# A minibinder against a small secreted Fusarium protein

## The starting design

The starting design was a helical minibinder of 92 residues, set against a small secreted protein from Fusarium (possibly one domain of it).

Target sequence: MHYTTILSTILSLAVATSANAAALNPRATRKANEFVSDNCAQGTASYEHNSGFINDVTMDDTSNSVYFAAGPWFYYDGKTENGGSCTGNLLGSWANDNDHPCVNLNQRGGDSRRIRCVRWNNGI

Starting binder sequence: NSREELERMYADAERRFYSIAREFLSPEQARRALRAYARRARGRSLEQASDVMQFLMEYIYMINPGNPEMLRRINSLAASLARFRREARAAQ

The predicted pose of the binder on its target:
């Protein structure tokens, strides 16, 4: 389904790929924005993490999805400890060329381990 | 835990990191990863260098996603590093 309504345009930025904005803005701020809904639904935003300097972000227990920008982002099932890095198991990742910037924190295609922390890492 | 124990824990983790890189990356990719590790860990405390190691495990995962044995070994190593960091902080 193509998202062509006014709400679809906003939801495309929140739910479907919004590569146009991120790809056209070479200084796009890293984002790992939390939502109470499981699909980054408009109106369910809870915690914003928008900064060129964020690295490790614990997901609040009330959040059920996260919207990413300016990846890559890596997901872990353990929260940060003492202001440090994410802990626990590496569950997966999101990259800028991913078609779906919204990630369900509680399940991903049969993987039901909860994402409790996300970490930005642009590699080598 | 004594300083010697922490150093042994770190050395064991480092050997396992090298093994993962050599086993699951092409020779060129492994050389790049190990060189990046050496460069970024230089002059750092063992705790800081363990962060570099975790950083590079994420790189290894990103270029070979979907290998369940590799992911199991990465996560086993990450658990060892988390224990190392916790013990290192407790010893301060």
């Amino acid at each position: 389904m193509h998202y062509t309504t006014i709400l679809s345009t906003i939801l495309s930025l929140a739910v479907a790929t919004s590569a146009n904005a991120a790809a056209l803005n070479p200084r796009a701020t890293r984002k790992a924005n939390e939502f109470v809904s499981d699909n980054c639904a408009q109106g369910t935003a809870s915690y914003e993490h928008n900064s060129g300097f964020i690295n490790d972000v614990t997901m609040d227990d009330t959040s059920n999805s996260v919207y990413f920008a300016a990846g890559p982002w890596f997901y872990y099932d353990g929260k940060t400890e003492n202001g440090g890095s994410c802990t626990g198991n590496l569950l997966g990742s999101w990259a800028n060329d991913n078609d779906h910037p919204c990630v369900n924190l509680n399940q991903r295609g049969g993987d039901s381990r909860r994402i409790r922390c996300v970490r930005w890492n642009n590699g080598i | 835990n004594s300083r010697e124990e922490l150093e042994r824990m770190y050395a064991d983790a480092e050997r396992r990191f090298y093994s993962i890189a050599r086993e699951f990356l092409s020779p060129e990719q492994a050389r790049r990863a190990l060189r990046a590790y050496a460069r970024r860990a230089r002059g750092r405390s063992l705790e800081q260098a363990s962060d570099v190691m975790q950083f590079l495990m994420e790189y290894i995962y990103m270029i070979n996603p979907g290998n369940p044995e590799m992911l199991r070994r990465i996560n086993s190593l990450a658990a060892s590093l988390a224990r190392f960091r916790r013990e290192a902080r407790a010893a301060q």

Structures and binding changes all came from computational prediction, not from lab measurement.

Binder helix 3 lay across the target's strands. Its E58 rested against target F74 and Y76, hydrogen-bonded to Y76 and N121, and formed a salt bridge with R119. Nearby, binder Y61 covered target F74, L90 and G92, and binder M62 met target P72 and F74. On one side, helices 2 and 3 held the target's C-terminal tail, which ends at I124. On the other, L71 and N75 of helix 4 leaned on target L90.

Each step below changed the parent, meaning the best design up to that point.

## Helices 2 and 3, near the target's tail

Step 1, A33G: predicted binding deteriorated versus the parent. Binder A33, in helix 2, had only grazed target I124, and the variant could not be placed on the target with confidence. So small a contact hardly explains the loss. Glycine may instead have loosened the helix.

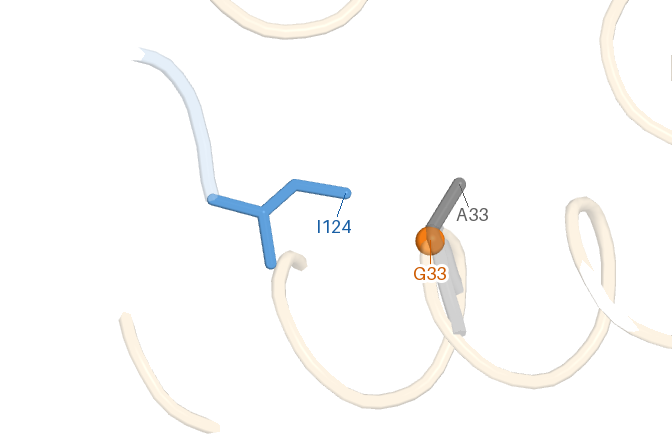
A33G near target I124, with the variant laid onto the parent's pose, the old side chain in gray, the new one in orange and target residues in blue. Dashes in these pictures mark polar contacts in a single prediction; the text follows the consensus of the predictions, so the two can differ.

For F55L/E58Q/Y61E in step 2, predicted binding was far lower. No reliable pose emerged. All three positions lay in helix 3, where F55 had rested against target N121 and G123. Glutamine at 58 lacked the charge to pair with target R119, and glutamate at 61 put a charge where a ring had covered hydrophobic surface. Any of these changes could have contributed.

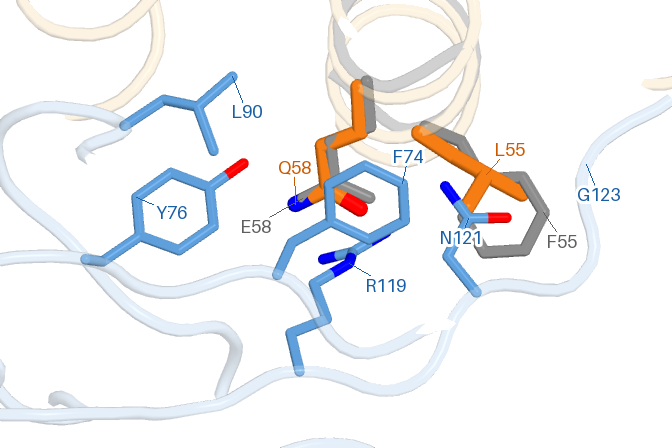
F55L and E58Q laid onto the parent's pose, with target F74, Y76, R119, N121 and G123.

When step 3 applied D12E/D51E/F55N, predicted binding went up, and this variant became the parent. In helix 3, the longer E51 kept the aspartate's hydrogen bond to target S85 and also reached target R119 for a salt bridge. N55 gave up the contact with target G123, kept the backbone hydrogen bond to N121 and added a hydrogen bond to R119. Position 12, in helix 1, had no lasting target contact either way. Surrounding the arginine with polar partners plausibly helped, though no change was tested alone.

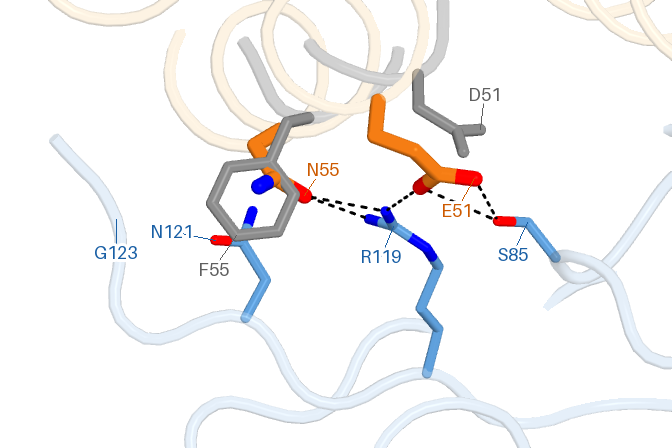
F55N and D51E with target S85, R119, N121 and G123.

## Helix 4 and the neighbouring face of helix 3

In the presence of R86V in step 4, modelled binding appeared diminished. Binder R86, in helix 4, had brushed target E81. Valine made no lasting contact, although binder M62 picked up target A95. Losing a positive charge near the glutamate may have mattered, as may valine's poor fit to helices.

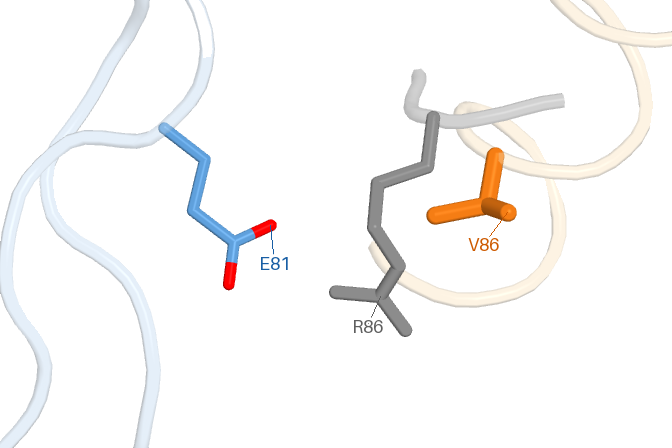
R86V near target E81.

Predicted affinity for the E51P/Y59F/M62A/L71Q variant of step 5 fell sharply. P51 lost the bonds to target S85 and R119, and proline also tends to disrupt a helix. F59 traded target I124 for N122, A62 kept target F74 but lost P72, and Q71 left target L90. The pose shifted, costing binder R40 its hydrogen bond to the target's tail and binder N75 its packing against L90. The damage was too widespread to assign to one change.

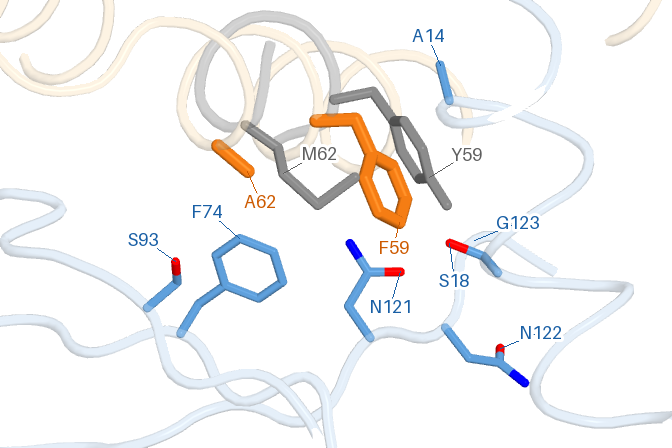
Y59F and M62A, with the old binder laid onto the new pose, among target residues including F74, N121, N122 and G123.

Step 6, N75V: predicted binding deteriorated greatly versus the parent. The binder's asparagine had nestled against target N89 and L90 and hydrogen-bonded to the L90 backbone. Valine's side chain cannot make that bond, and the variant had no dependable pose. This suggested that the bond helped anchor helix 4.

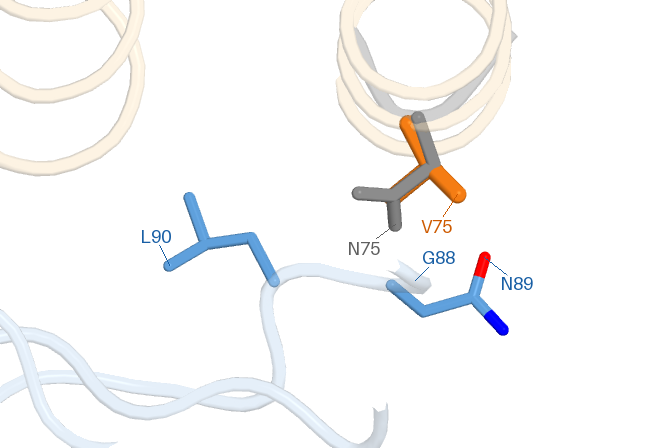
N75V laid onto the parent's pose, with target G88, N89 and L90.

For A78L in step 7, predicted binding was far higher, and the change was carried forward. The alanine in helix 4 had only just reached target G88, whereas leucine extended to the ring of target Y76. Elsewhere, binder R40 settled against target I124, and binder Q54 gained a hydrogen bond to the backbone of target C86. The larger hydrophobic side chain probably filled spare room and helped seat the binder.

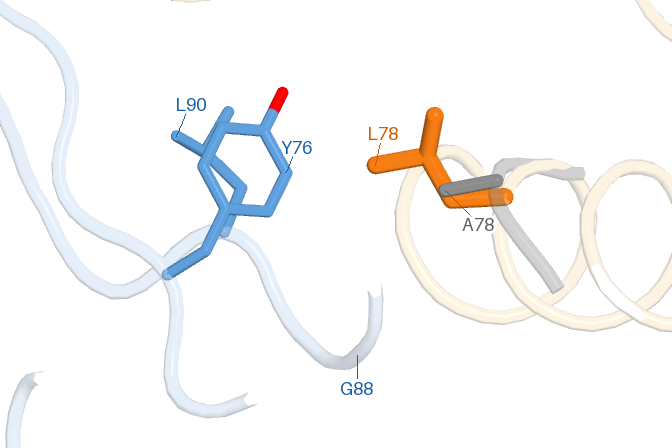
A78L with target Y76, G88 and L90.

## Helix 3 and its flanking contacts

When step 8 applied E51Q/E58L/Y61L, predicted binding dropped steeply. No trustworthy pose was found. The variant removed both binder charges that paired with target R119, along with E58's hydrogen bonds and the ring that had covered target F74, L90, G92 and S93. Leucines at 58 and 61 evidently did not compensate, but the individual costs could not be separated.

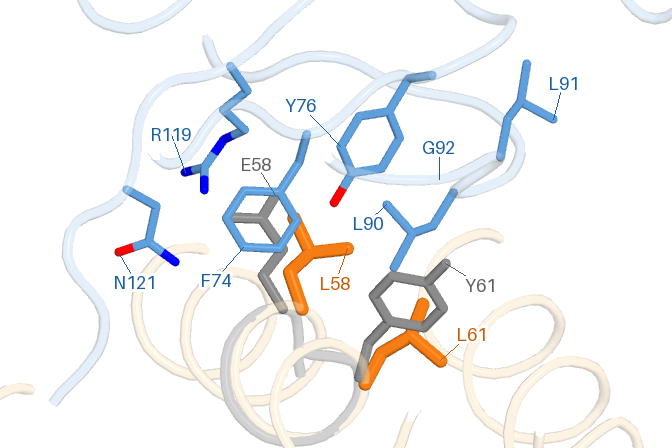
E58L and Y61L laid onto the parent's pose, with target F74, Y76, L90, G92, R119 and N121.

In the presence of E28R/R40L/Y59R/A82N in step 9, modelled binding appeared enhanced, making this the new parent. R59 in helix 3 stayed against target G123, let go of I124 and gained a hydrogen bond to the N121 backbone. Binder N82 in helix 4 reached target T87, where alanine had made no lasting contact. In helix 2, L40 lost the arginine's hydrogen bonds to the tail and only skimmed I124, while position 28 stayed off the target. The new contacts may have outweighed those lost, but no single change could be credited.

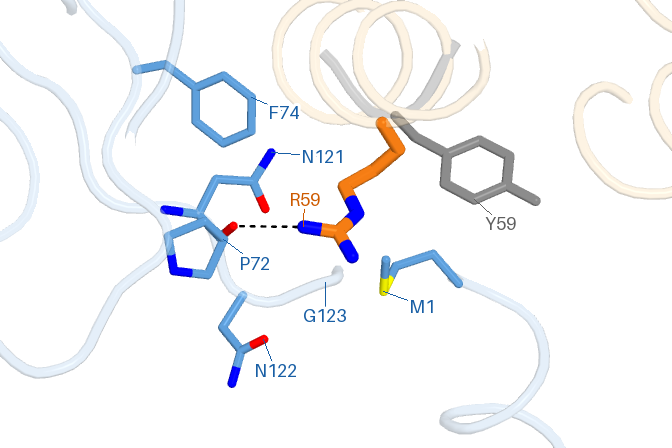
Y59R, with the old binder laid onto the new pose, among target residues including N121, N122 and G123.

Predicted affinity for the Q29M/L40I/L71M/R86A variant of step 10 went down. Binder R86 had by now formed a salt bridge with target E81, which alanine removed. I40 lost the faint touch on target I124, M71 kept target L90, and position 29 had no lasting contact before or after. In a shifted pose, binder R59 gained target N122 and binder L78 gained L90, but binder L56 and N75 lost their packing against I124 and L90 respectively. The missing salt bridge was one possible cause among several.

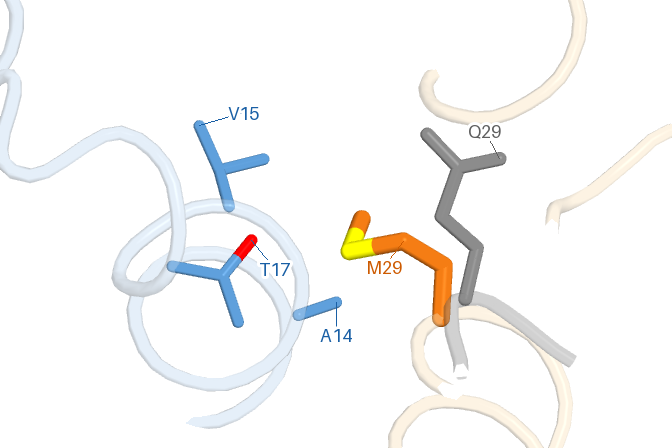
Q29M, with the old binder laid onto the new pose, near target A14, V15 and T17.

Step 11, L40A/E58P/R86D: predicted binding deteriorated severely versus the parent. A40 sat against target I124, but P58 made only nonpolar contact with target F74 and L90, without the glutamate's bonds to Y76, R119 and N121. Binder Q54 also lost its hold on target Y76, C86 and R119. D86 replaced the partner of target E81 with a like charge and lost the contact. A proline in the central helix was a likely culprit, though it was not isolated.

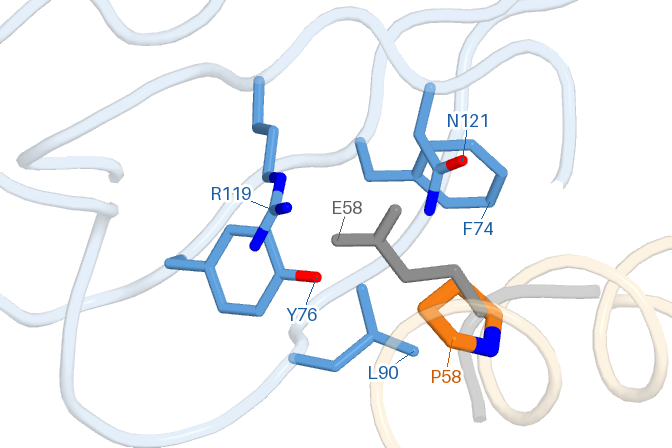
E58P with target F74, Y76, L90, R119 and N121.

For E58R in step 12, predicted binding was far lower. The arginine still lay against target F74 and R119, but the salt bridge became a close meeting of positive charges, and the hydrogen bonds to target Y76 and N121 vanished. The pose moved and binder Q54 again lost its contacts. New contacts, from binder N55 to target I124 and binder R59 to target L11, did not make up for this. As a lone change, it gave the clearest evidence that this site favored an acidic side chain.

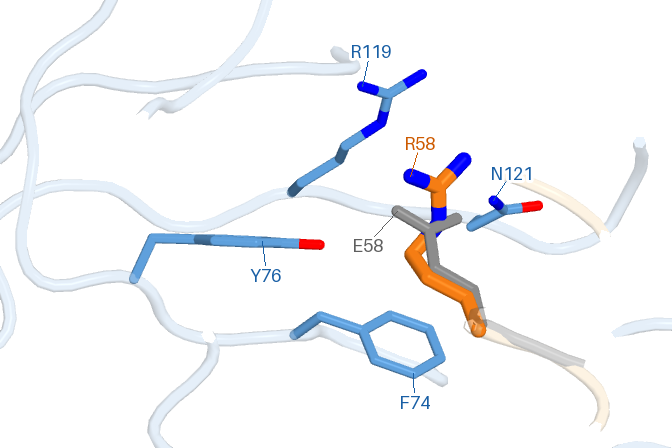
E58R, with the old binder laid onto the new pose, beside target F74, Y76, R119 and N121.

When step 13 applied L40F/E58R/Y61H/L78M, predicted binding fell a long way. The complex could not be modelled with confidence. Binder L40 and L78 had made only light contacts in this parent, and histidine offered a smaller, more polar ring at 61. Since E58R alone had been so costly, little could be inferred about the other three changes.

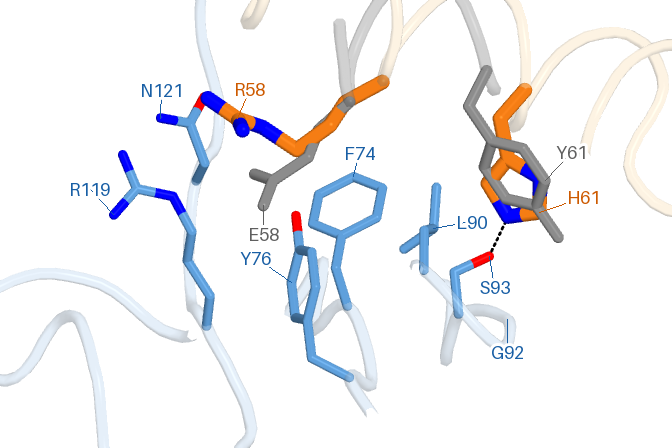
E58R and Y61H with target F74, Y76, L90, G92, R119 and N121.

## Around target L90 and E81

In the presence of Y61F in step 14, modelled binding appeared essentially unaffected, and the parent was kept. Although the pose shifted, phenylalanine covered the same target residues as tyrosine: F74, L90 and G92. The ring seemed to supply the contact, with little need for the hydroxyl.

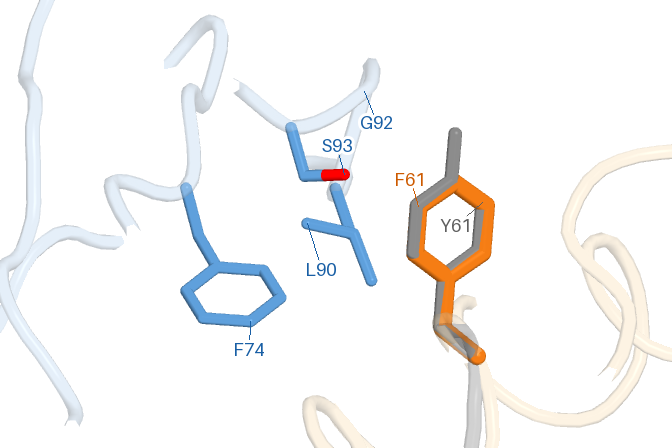
Y61F, with the old binder laid onto the new pose, beside target F74, L90, G92 and S93.

Predicted affinity for the R89K variant of step 15 stayed about the same, so the change was not adopted. At this helix 4 position, lysine kept the contact with target N82 but lost the salt bridge to target E81. Binder L56 also slipped off target I124. That salt bridge appeared dispensable, perhaps because lysine preserved the positive charge and binder R86 was also near E81.

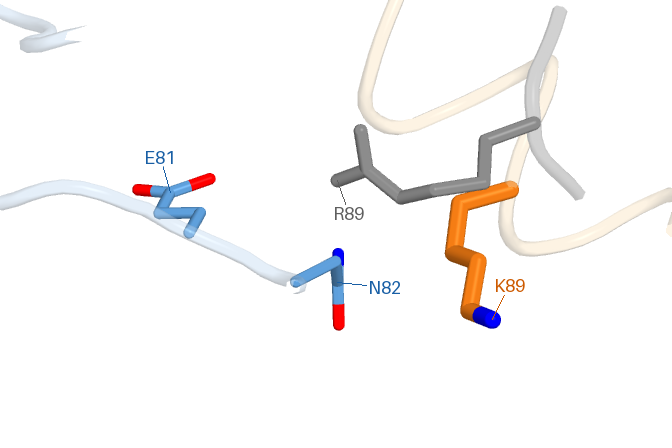
R89K with target E81 and N82.

Step 16, N75M: predicted binding deteriorated heavily versus the parent. Methionine still lay against target N89 and L90, but the hydrogen bond to the L90 backbone was gone, and binder L71 lost its contact with L90. Together with N75V, this suggested that hydrophobic packing could not replace the asparagine's bond.

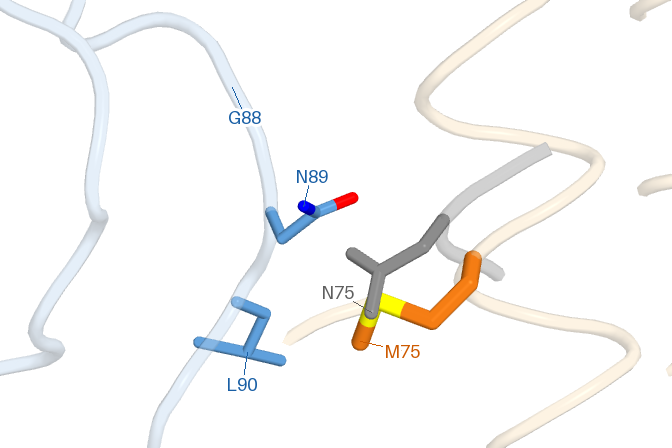
N75M with target G88, N89 and L90.

## The resulting complex

The best design was the one from step 9, carrying D12E/E28R/R40L/D51E/F55N/Y59R/A78L/A82N. It was predicted to bind far better than the starting design, and its interface was modelled with confidence.

Final binder sequence: NSREELERMYAEAERRFYSIAREFLSPRQARRALRAYARLARGRSLEQASEVMQNLMERIYMINPGNPEMLRRINSLLASLNRFRREARAAQ

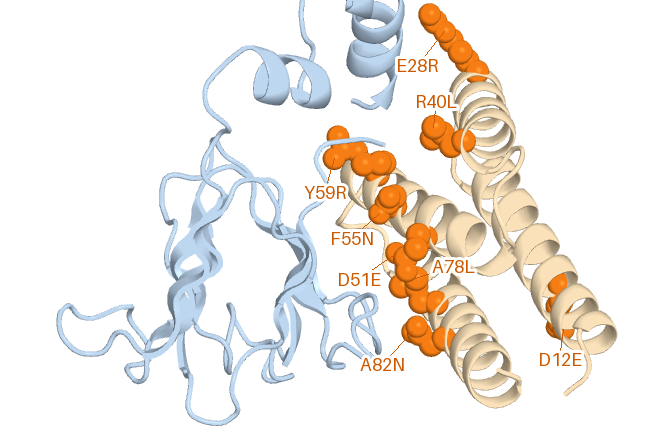
The whole final complex, with the target in pale blue, the binder in pale orange and side chains that differ from the start as orange spheres.

## What the target wants

The predictions favored polar partners around target R119, centred on a glutamate at binder position 58 that also bonded to target Y76 and N121. Binder E51, Q54 and N55 completed this network, though none was tested alone. Against target F74, L90 and G92, tyrosine and phenylalanine served about equally at binder position 61, with M62 and L71 adding hydrophobic cover. On helix 4, the predictions favored asparagine at 75 to bond with the target's L90 backbone, and leucine over alanine at 78, near target Y76. They also favored keeping binder R86 near target E81, while position 89 accepted arginine or lysine.

The predictions disfavored a positive charge at binder position 58, valine or methionine at 75, and glycine at 33. Every variant that replaced E58 fared far worse, as did both that put proline in helix 3, although most of these carried other changes too.